Substitutions in a minibinder against a tetratricopeptide repeat protein

The target is a tetratricopeptide repeat protein from Pseudoxanthomonas.

Target sequence: MIQAALQKNPRNVSALVHRAHLYGEMGDRERELRDYDAALGASEPASPQRRHVHWSRGWSRYDQGDIEGALSDWAEAERLHGGRPAWVTYTRALAYWTVGDHATALHWYALAASGYPEWGTDEGMEQRIRYWSKPQQARMRALYAHWKAG

Starting binder sequence: MLDVFSKEEIKEIIEEIKEELIKRGFNVKKVLGHMDEEEIEEIWNLILLEFIKEALEYLKDSGLSKEELKEEAIELVVEAIEEVFGVKEED

A model of the two together, with the target as the first chain:
């Protein structure tokens, strides 16, 4: 059937990215890395698909504690975007918060809230992170509370 | 195969796929919820286009009319998205 035929195409970037993410959640680092590498190879240079691969791998690396790798991937996704999308600010804030550099984290959170008002209110922040994983939500809530307290 | 359809027709196919997925309870924000909403739409369209390309390639030489190709591709993409991503509101 068609699902089997589509699964036979190993160059479907979106499917590779999603499977890499799932392998990462399962702790299968080897297959995760292979699928992200394959997704990069299948994506066109300077394409939104390649930006998506870097964005996804950045979150996977963040969740696994590779904060330097996450920042590197998110910087590449930013470069491929060509501007400064909102997630650049709050992913940097989250990354620096997670490694304990609270001053840098608060600097980036202030930029997020200044440029995107939803990040500056309880309701806005909660709505924005509502589909994040529970550990990610907990970390962002802690950062937000620290920023709000001043 | 993608060139069988105009740019406007491809956009229509994408929107029909989105509507059917929403009707079936699919929530793209569970897959892309870390992205800002503007980027979610861009990336979601690219994901759907990629699956449309694969569905149309699967259907090449099928003998289907252009309208039949559209209808079959939509069904195939909706099923593939559900199989690959498997994400629904109930998380």
């Amino acid at each position: 059937m068609i699902q089997a035929a589509l699964q036979k195409n190993p160059r479907n970037v979106s499917a590779l990215v999603h499977r890499a993410h799932l392998y990462g959640e399962m702790g299968d680092r080897e297959r995760e890395l292979r699928d992200y590498d394959a997704a990069l190879g299948a994506s066109e240079p300077a394409s939104p698909q390649r930006r998506h691969v870097h964005w996804s791998r950045g979150w996977s690396r963040y969740d696994q504690g590779d904060i330097e790798g996450a920042l590197s991937d998110w910087a590449e996704a930013e470069r491929l975007h060509g501007g400064r999308p909102a997630w650049v600010t709050y992913t940097r804030a989250l990354a620096y918060w997670t490694v304990g550099d609270h001053a840098t984290a608060l600097h980036w959170y202030a930029l997020a809230a200044s440029g995107y008002p939803e990040w500056g209110t309880d309701e806005g922040m909660e709505q924005r992170i509502r589909y994040w994983s529970k550990p990610q939500q907990a970390r962002m809530r802690a950062l937000y509370a620290h920023w709000k307290a001043g | 195969m993608l060139d069988v359809f105009s740019k406007e027709e491809i956009k229509e196919i994408i929107e029909e796929i989105k509507e059917e997925l929403i009707k079936r309870g699919f929530n793209v924000k569970k897959v892309l919820g870390h992205m800002d909403e503007e980027e979610i739409e861009e990336i979601w369209n690219l994901i759907l286009l990629e699956f449309i390309k694969e569905a149309l390639e699967y259907l090449k030489d099928s003998g289907l009319s252009k309208e039949e190709l559209k209808e079959e591709a939509i069904e195939l993409v909706v099923e593939a998205i559900e199989e690959v991503f498997g994400v629904k509101e109930e998380d």

All structures and binding effects described here are computed predictions, not experimental measurements.

1. One would expect the K30Q/G33L variant to bind about as tightly as the starting design, which remains the parent sequence, the basis for further substitutions. In the binder's loop, Gln30 rests against target Tyr131 just as lysine does. Leu33 adds packing on that ring and trades a backbone hydrogen bond to target Arg128 for one to Trp132. Lost packing on target His52 and Pro48 may offset the gain.

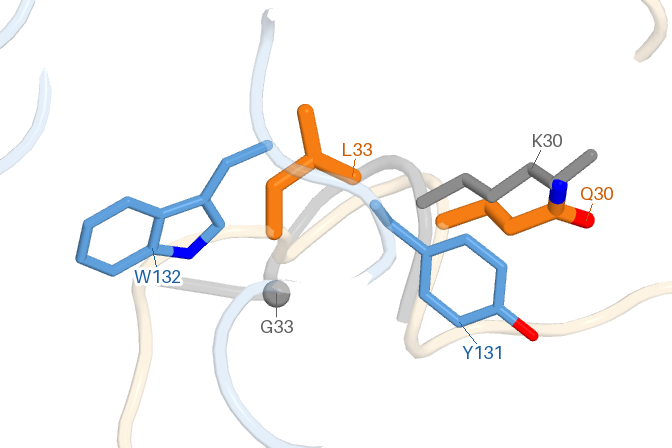
K30Q/G33L near target Tyr131 and Trp132, with old side chains gray, new ones orange and target residues blue. In every panel, a dashed line is a polar contact in that particular model; the discussion ignores those that don't recur across predictions.

2. The prediction for E42N/E54V is, in short, far worse. In the parent sequence, these helix 2 glutamates form a salt bridge with target Arg51 and a hydrogen bond to target Asn9, respectively. Without them the binder cannot be placed reliably on the target, and either loss could be responsible.

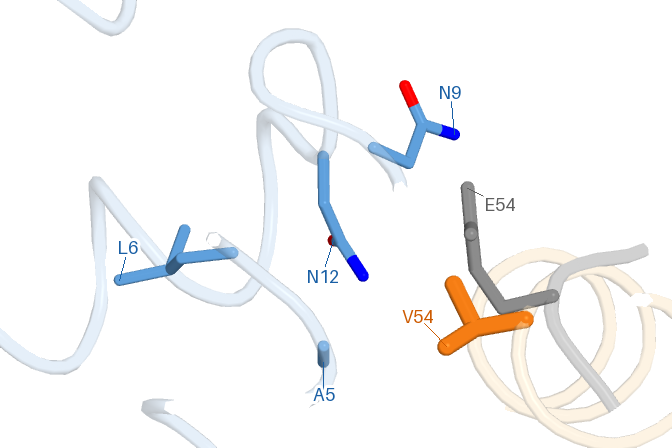
E54V beside target Ala5, Leu6, Asn9 and Asn12.

3. The L46A/F51Y/E89N variant's predicted grip is looser than the parent sequence's. In helix 2, Ala46 still meets target Pro48, though with less nonpolar surface than leucine offers. Tyr51 gives up phenylalanine's packing on target Asn12 and only grazes Ser14 and Ala15, while loop position 89 stays unengaged. Poorer packing may contribute, as may polar contacts lost by binder Asp36.

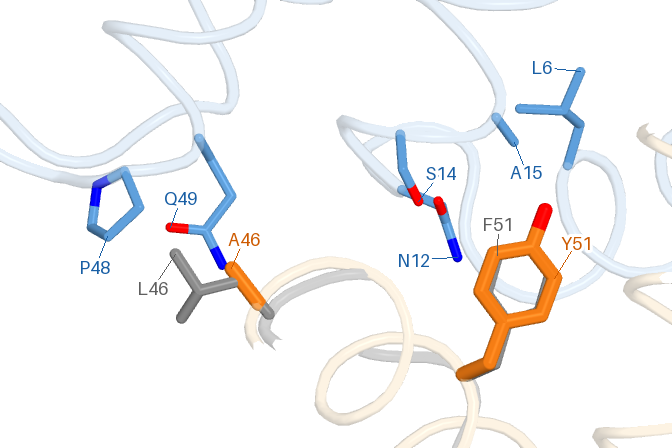
L46A/F51Y with target Asn12, Ser14, Ala15 and Pro48.

4. As for E54R/A55V, this binder is predicted to bind more loosely than the parent sequence. Arg54 lies against target Leu6 and Asn9 but lacks glutamate's hydrogen bond to Asn9, suggesting that this helix 2 site prefers an acceptor. Val55, like the alanine it replaces, hardly reaches the target.

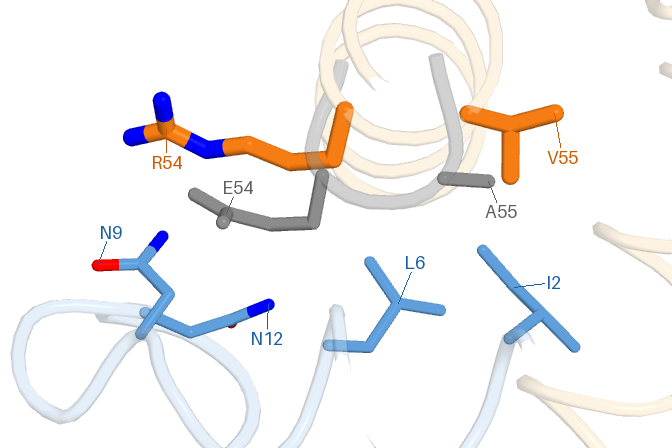
E54R/A55V near target Ile2, Leu6, Asn9 and Asn12.

5. The D3N/E39D/I43L/L76E variant is modelled to engage the target about as strongly as the parent sequence, which is retained. Loop residue Asp39 exchanges a hydrogen bond to target Trp87 for one to the Ala86 backbone. In helix 3, Glu76 replaces leucine's packing on target Ile2 with a salt bridge to Lys8. Leu43 keeps target His52 but loses Pro48, and position 3 has no steady partner. Gains and losses appear to balance.

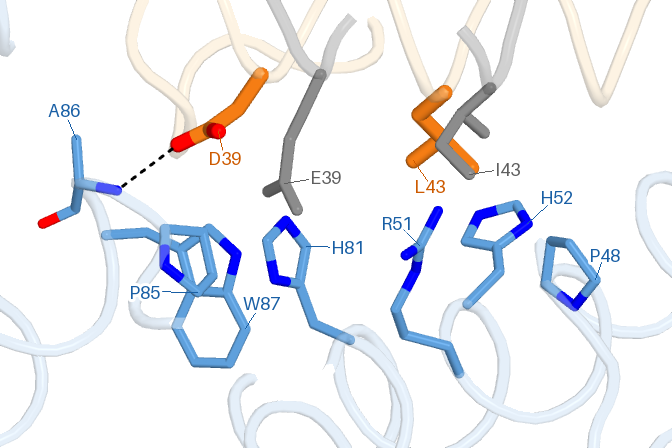
E39D/I43L with target Pro48, His52, Pro85, Ala86 and Trp87.

6. One would expect M35L/E50L/A80H to bind far more weakly than the parent sequence. No dependable complex emerges, so only the old contacts offer clues. Loop residue Met35 covers target His52 and Trp55, and Ala80 in helix 3 skims target Gln3 and Leu6. Glu50 in helix 2 hydrogen bonds to the target's Val13 and Ser14 backbone and its Ser14 and Gln49 side chains, a network that leucine cannot reproduce.

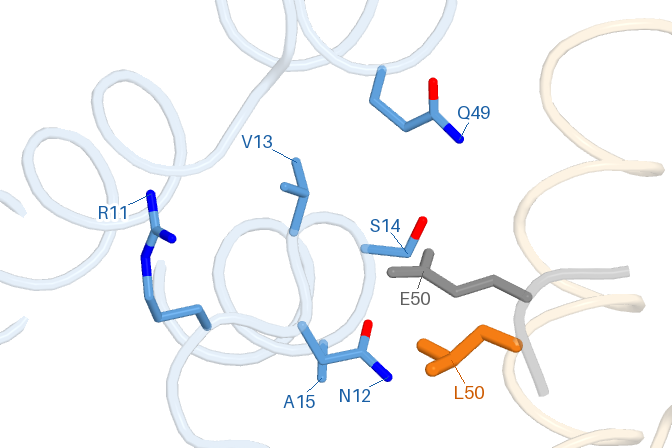
E50L beside target Asn12, Val13, Ser14, Ala15 and Gln49.

7. Summed up briefly, the prediction for E50L/Y58F is much worse, again without a credible bound arrangement. Binder Tyr58, in helix 2, packs against target Ile2, and phenylalanine preserves its ring. E50L, shared with the previous variant, is therefore the likelier cause, although it is not tested alone. A carboxylate is well suited to the exposed backbone amides where a target helix begins.

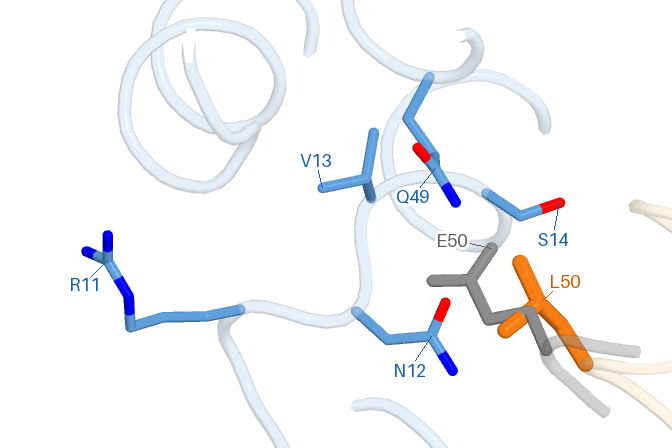
E50L with target Arg11, Asn12, Val13, Ser14 and Gln49.

8. The K29D/M35W/E39Y variant's modelled hold is weaker than the parent sequence's. Asp29 turns a like-charge approach to target Arg130 into a salt bridge. Along the same loop, however, Trp35 keeps only target Trp55, losing His52 and Arg128, and Tyr39 replaces a hydrogen bond to target Trp87 with packing. Binder Gly33 and His34 also lose backbone bonds to Arg128, so the two large rings may displace the loop.

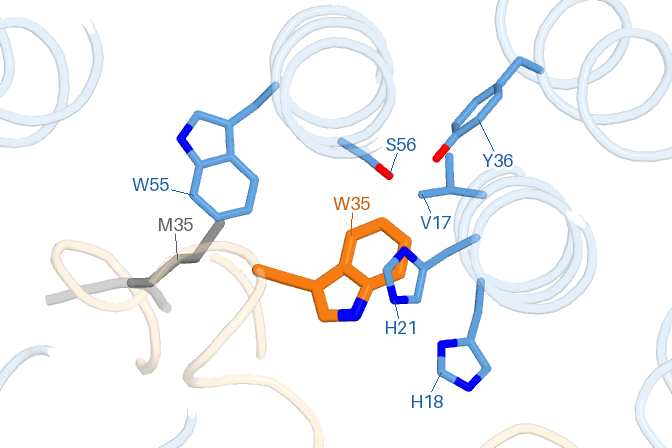
M35W near target His18, His21 and Trp55, with the old binder laid onto the new pose.

9. For K29L/E42Q/E83L/F85V, the expectation is much looser binding than the parent sequence's. The original residues meet target Tyr131, Arg51, Gln3 and His18, respectively. The substitutions remove a salt-bridging charge from helix 2 and an aromatic ring from helix 3, but without a trustworthy complex the decline cannot be assigned to any one change.

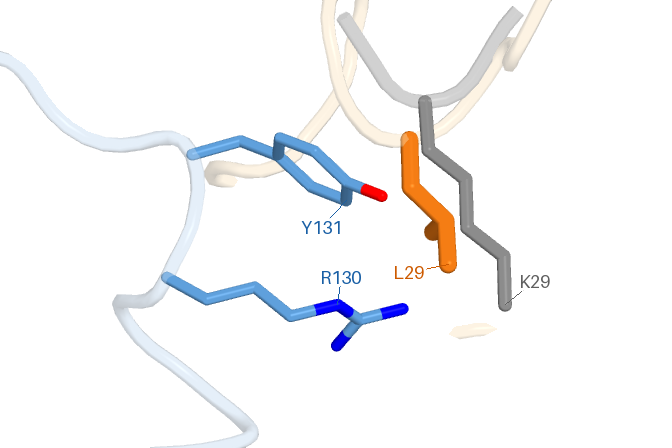
K29L beside target Arg130 and Tyr131.

10. The E42D/E50Q/E89D variant is predicted to engage the target far less strongly than the parent sequence, and its placement is uncertain. Asp42 shortens the side chain that reaches target Arg51, while position 89 has no steady contact to lose. Gln50 keeps glutamate's length but turns an acceptor oxygen into a donor group. The site at target Val13 and Ser14 may need a full carboxylate.

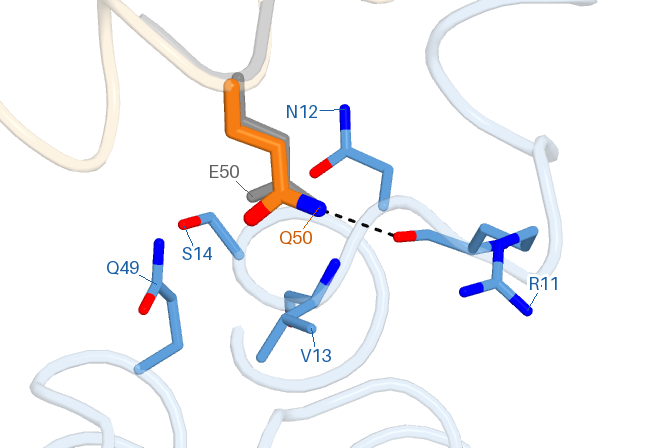
E50Q near target Asn12, Val13, Ser14 and Gln49.

11. One would expect E39Q/E42Y/F51I/E54H to bind much more weakly than the parent sequence. It removes three carboxylates that contact target Trp87, Arg51 and Asn9, along with the ring that lies on target Asn12. No reliable complex results, and the individual effects cannot be separated.

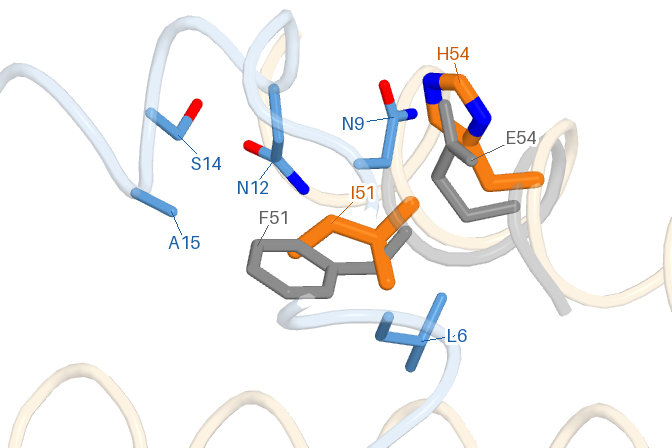
F51I/E54H near target Asn9, Asn12 and Ser14, with the variant laid onto the earlier design's pose.

12. In a word, the prediction for K29H/I43Q is better, and this variant becomes the parent sequence. His29 preserves the loop's packing on target Tyr131 without holding lysine's positive charge beside Arg130. In helix 2, Gln43 leaves target Pro48 but sets a polar amide against His52. Binder Glu39 also takes over from Asp36 in bonding to the target's Ala86 backbone. Relief of repulsion plausibly helps, although variants 8 and 9 show that removing Lys29 does not guarantee a gain.

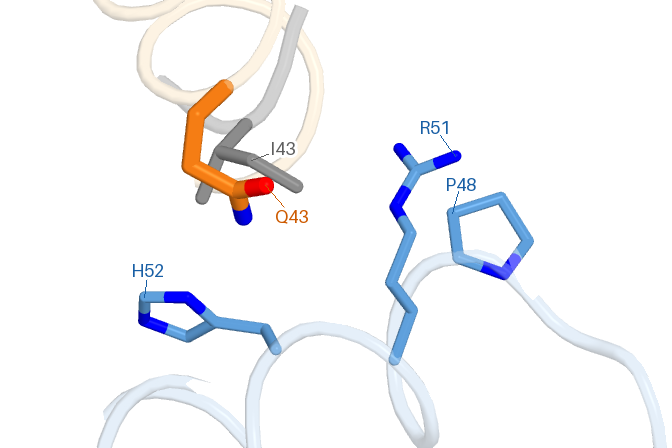
I43Q with target Pro48, Arg51 and His52.

13. The E39D/E54D variant's computed grip is about the same as that of the new parent sequence, which stays in place. Asp39 retains glutamate's contacts with target Pro85 and Ala86 and adds Trp87. Asp54 hydrogen bonds to target Asn9 as well as Asn12, but no longer packs on the latter. Both positions seem to tolerate a shorter acid.

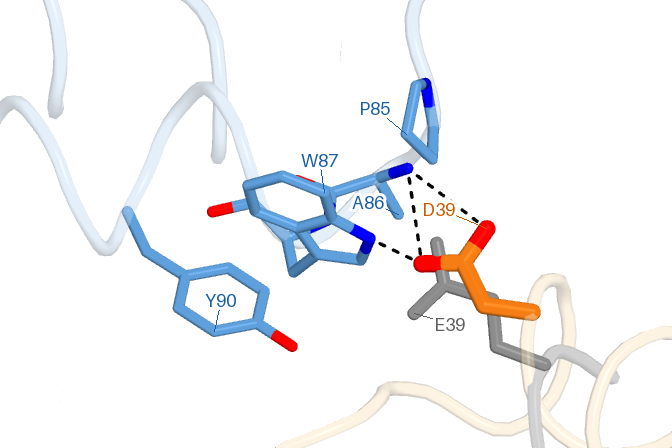
E39D beside target Pro85, Ala86, Trp87 and Tyr90.

14. As for N27Y/M35W/D36Y/E79T, predicted binding is far looser than the parent sequence's. Tyr27 loses asparagine's hydrogen bond to target Tyr131, which binder Lys30 also leaves. Trp35 stays on target Trp55 but drops its backbone bond to Arg128, and Tyr36 trades a salt bridge with that arginine for broader packing. Thr79 gains a contact with target Gln3, apparently too little to offset three bulky rings in the loop.

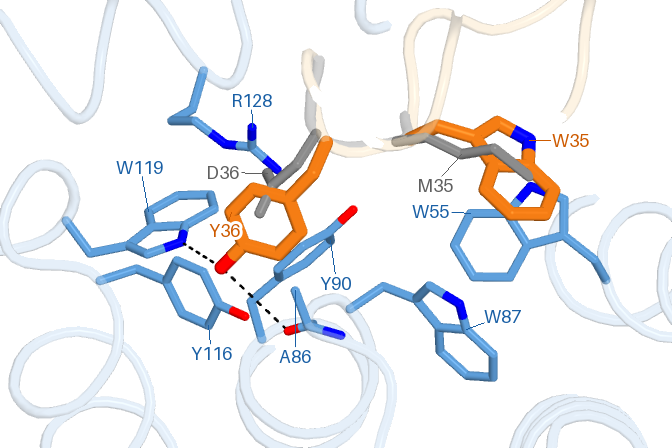
M35W/D36Y among target Trp55, Ala86, Tyr90, Tyr116 and Arg128.

15. The G33P/M35L/F85Y variant is modelled to engage the target more strongly than the parent sequence, and all three substitutions are carried forward. Pro33 keeps the backbone bond to target Trp132, adds packing on Tyr131 and may stiffen the loop. Leu35 gives up a backbone bond to target Arg128 but contacts both Trp55 and Trp87, good partners for an aliphatic side chain. In helix 3, Tyr85 remains on target His18 and adds a hydrogen bond to the Ser14 backbone. Any of these could contribute.

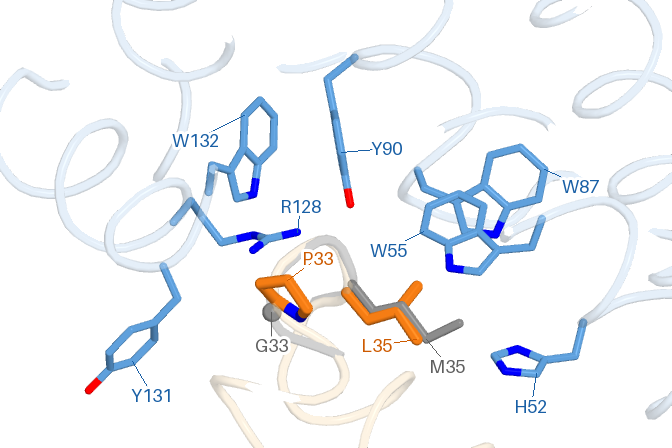
G33P/M35L with target Trp55, Trp87, Arg128, Tyr131 and Trp132.

16. One would expect L46Y/E50T/V84L to bind far more weakly than the parent sequence. Tyr46 extends its packing from target Pro48 to Gln49, and Leu84 exchanges target Ile2 for Gln7 while keeping Ala15 and His18. Thr50, however, merely brushes target Gln49 and makes none of glutamate's hydrogen bonds to Val13 and Ser14. That loss probably matters most, though binder Glu39 also loses its bonds to the target backbone.

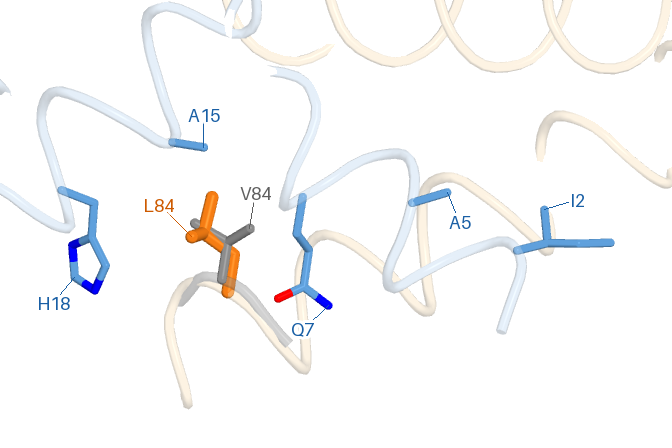
V84L near target Ile2, Gln7, Ala15 and His18.

17. Put briefly, P33S/E83D/Y85A is predicted to be much worse than the parent sequence. Ser33 keeps proline's contacts but lacks its rigidity. In helix 3, Asp83 loses hydrogen bonds to target Met1, and Ala85 gives up ring packing on target His18 and the bond to Ser14, making only a backbone bond to His18. Weaker anchoring of this helix is a plausible cause.

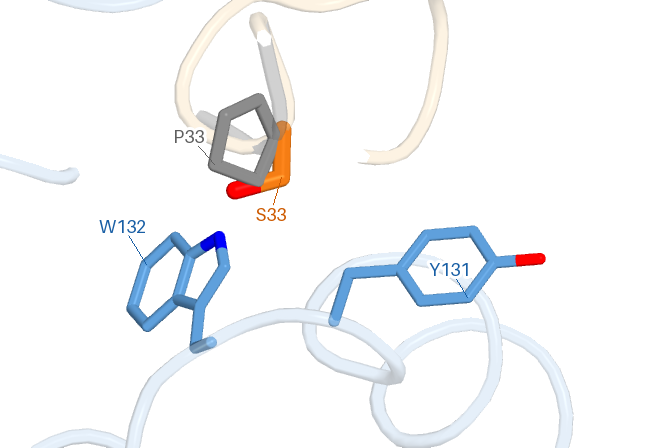
P33S beside target Tyr131 and Trp132.

18. The D36G/E54D/A80D/V87E variant's predicted grip is tighter than the parent sequence's, and all four substitutions are kept. Where alanine has no steady partner, Asp80 in helix 3 packs against target Ala5 and Lys8 and forms a salt bridge with the lysine. Asp54 preserves hydrogen bonds to target Asn9 and Asn12. Loop position 36 is marginal both before and after, and position 87 stays unengaged. The new charge pair may explain the gain, but it is not isolated, and binder Glu42 meanwhile loses its bridge to target Arg51.

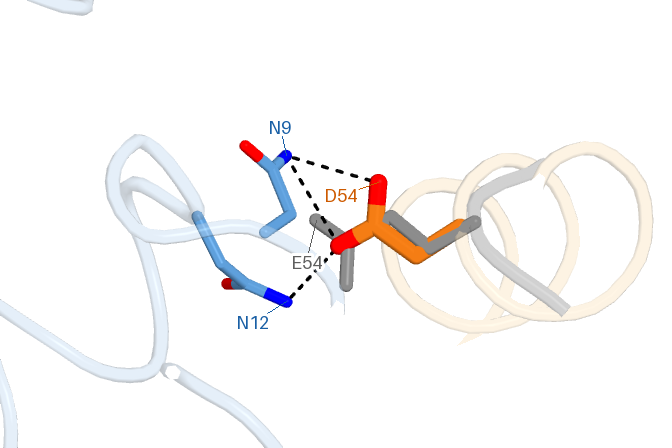
E54D with target Asn9 and Asn12.

The best design overall is variant 18, which carries K29H/G33P/M35L/D36G/I43Q/E54D/A80D/F85Y/V87E and is predicted to bind far better than the starting design.

Final binder sequence: MLDVFSKEEIKEIIEEIKEELIKRGFNVHKVLPHLGEEEIEEQWNLILLEFIKDALEYLKDSGLSKEELKEEAIELVVEDIEEVYGEKEED

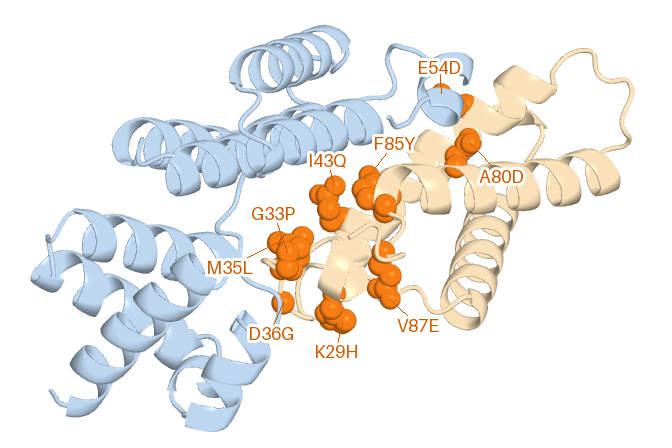
The whole final complex, with the target pale blue, the binder pale orange and side chains that differ from the start as orange spheres.

The predictions favor a binder whose helix 2 presents carboxylates to the target's Asn9 to Ser14 segment. Glu50 has the strongest support, since every variant with leucine, glutamine or threonine there fares far worse, though always alongside other substitutions. Position 54 accepts either acid, whereas variants with valine, arginine or histidine decline. Retaining Glu42 is prudent because all variants replacing it fare badly, although its salt bridge is absent from the final complex.

In the binder's loop, the predictions favor compact packing against the target's aromatic residues: His29 and Pro33 on Tyr131, Leu35 on Trp55 and Trp87, and the never-substituted His34 among Trp55, Trp59 and Trp132. An acid at binder position 39 suits the target backbone at Ala86 and Trp87. In helix 3, they favor Asp80 opposite target Lys8, Glu83 beside the target's amino-terminal backbone and an aromatic ring at position 85 against target His18. The changes to avoid, by these predictions, are crowding the loop with large rings, shrinking residue 85 and, above all, removing the carboxylates at positions 50 and 54.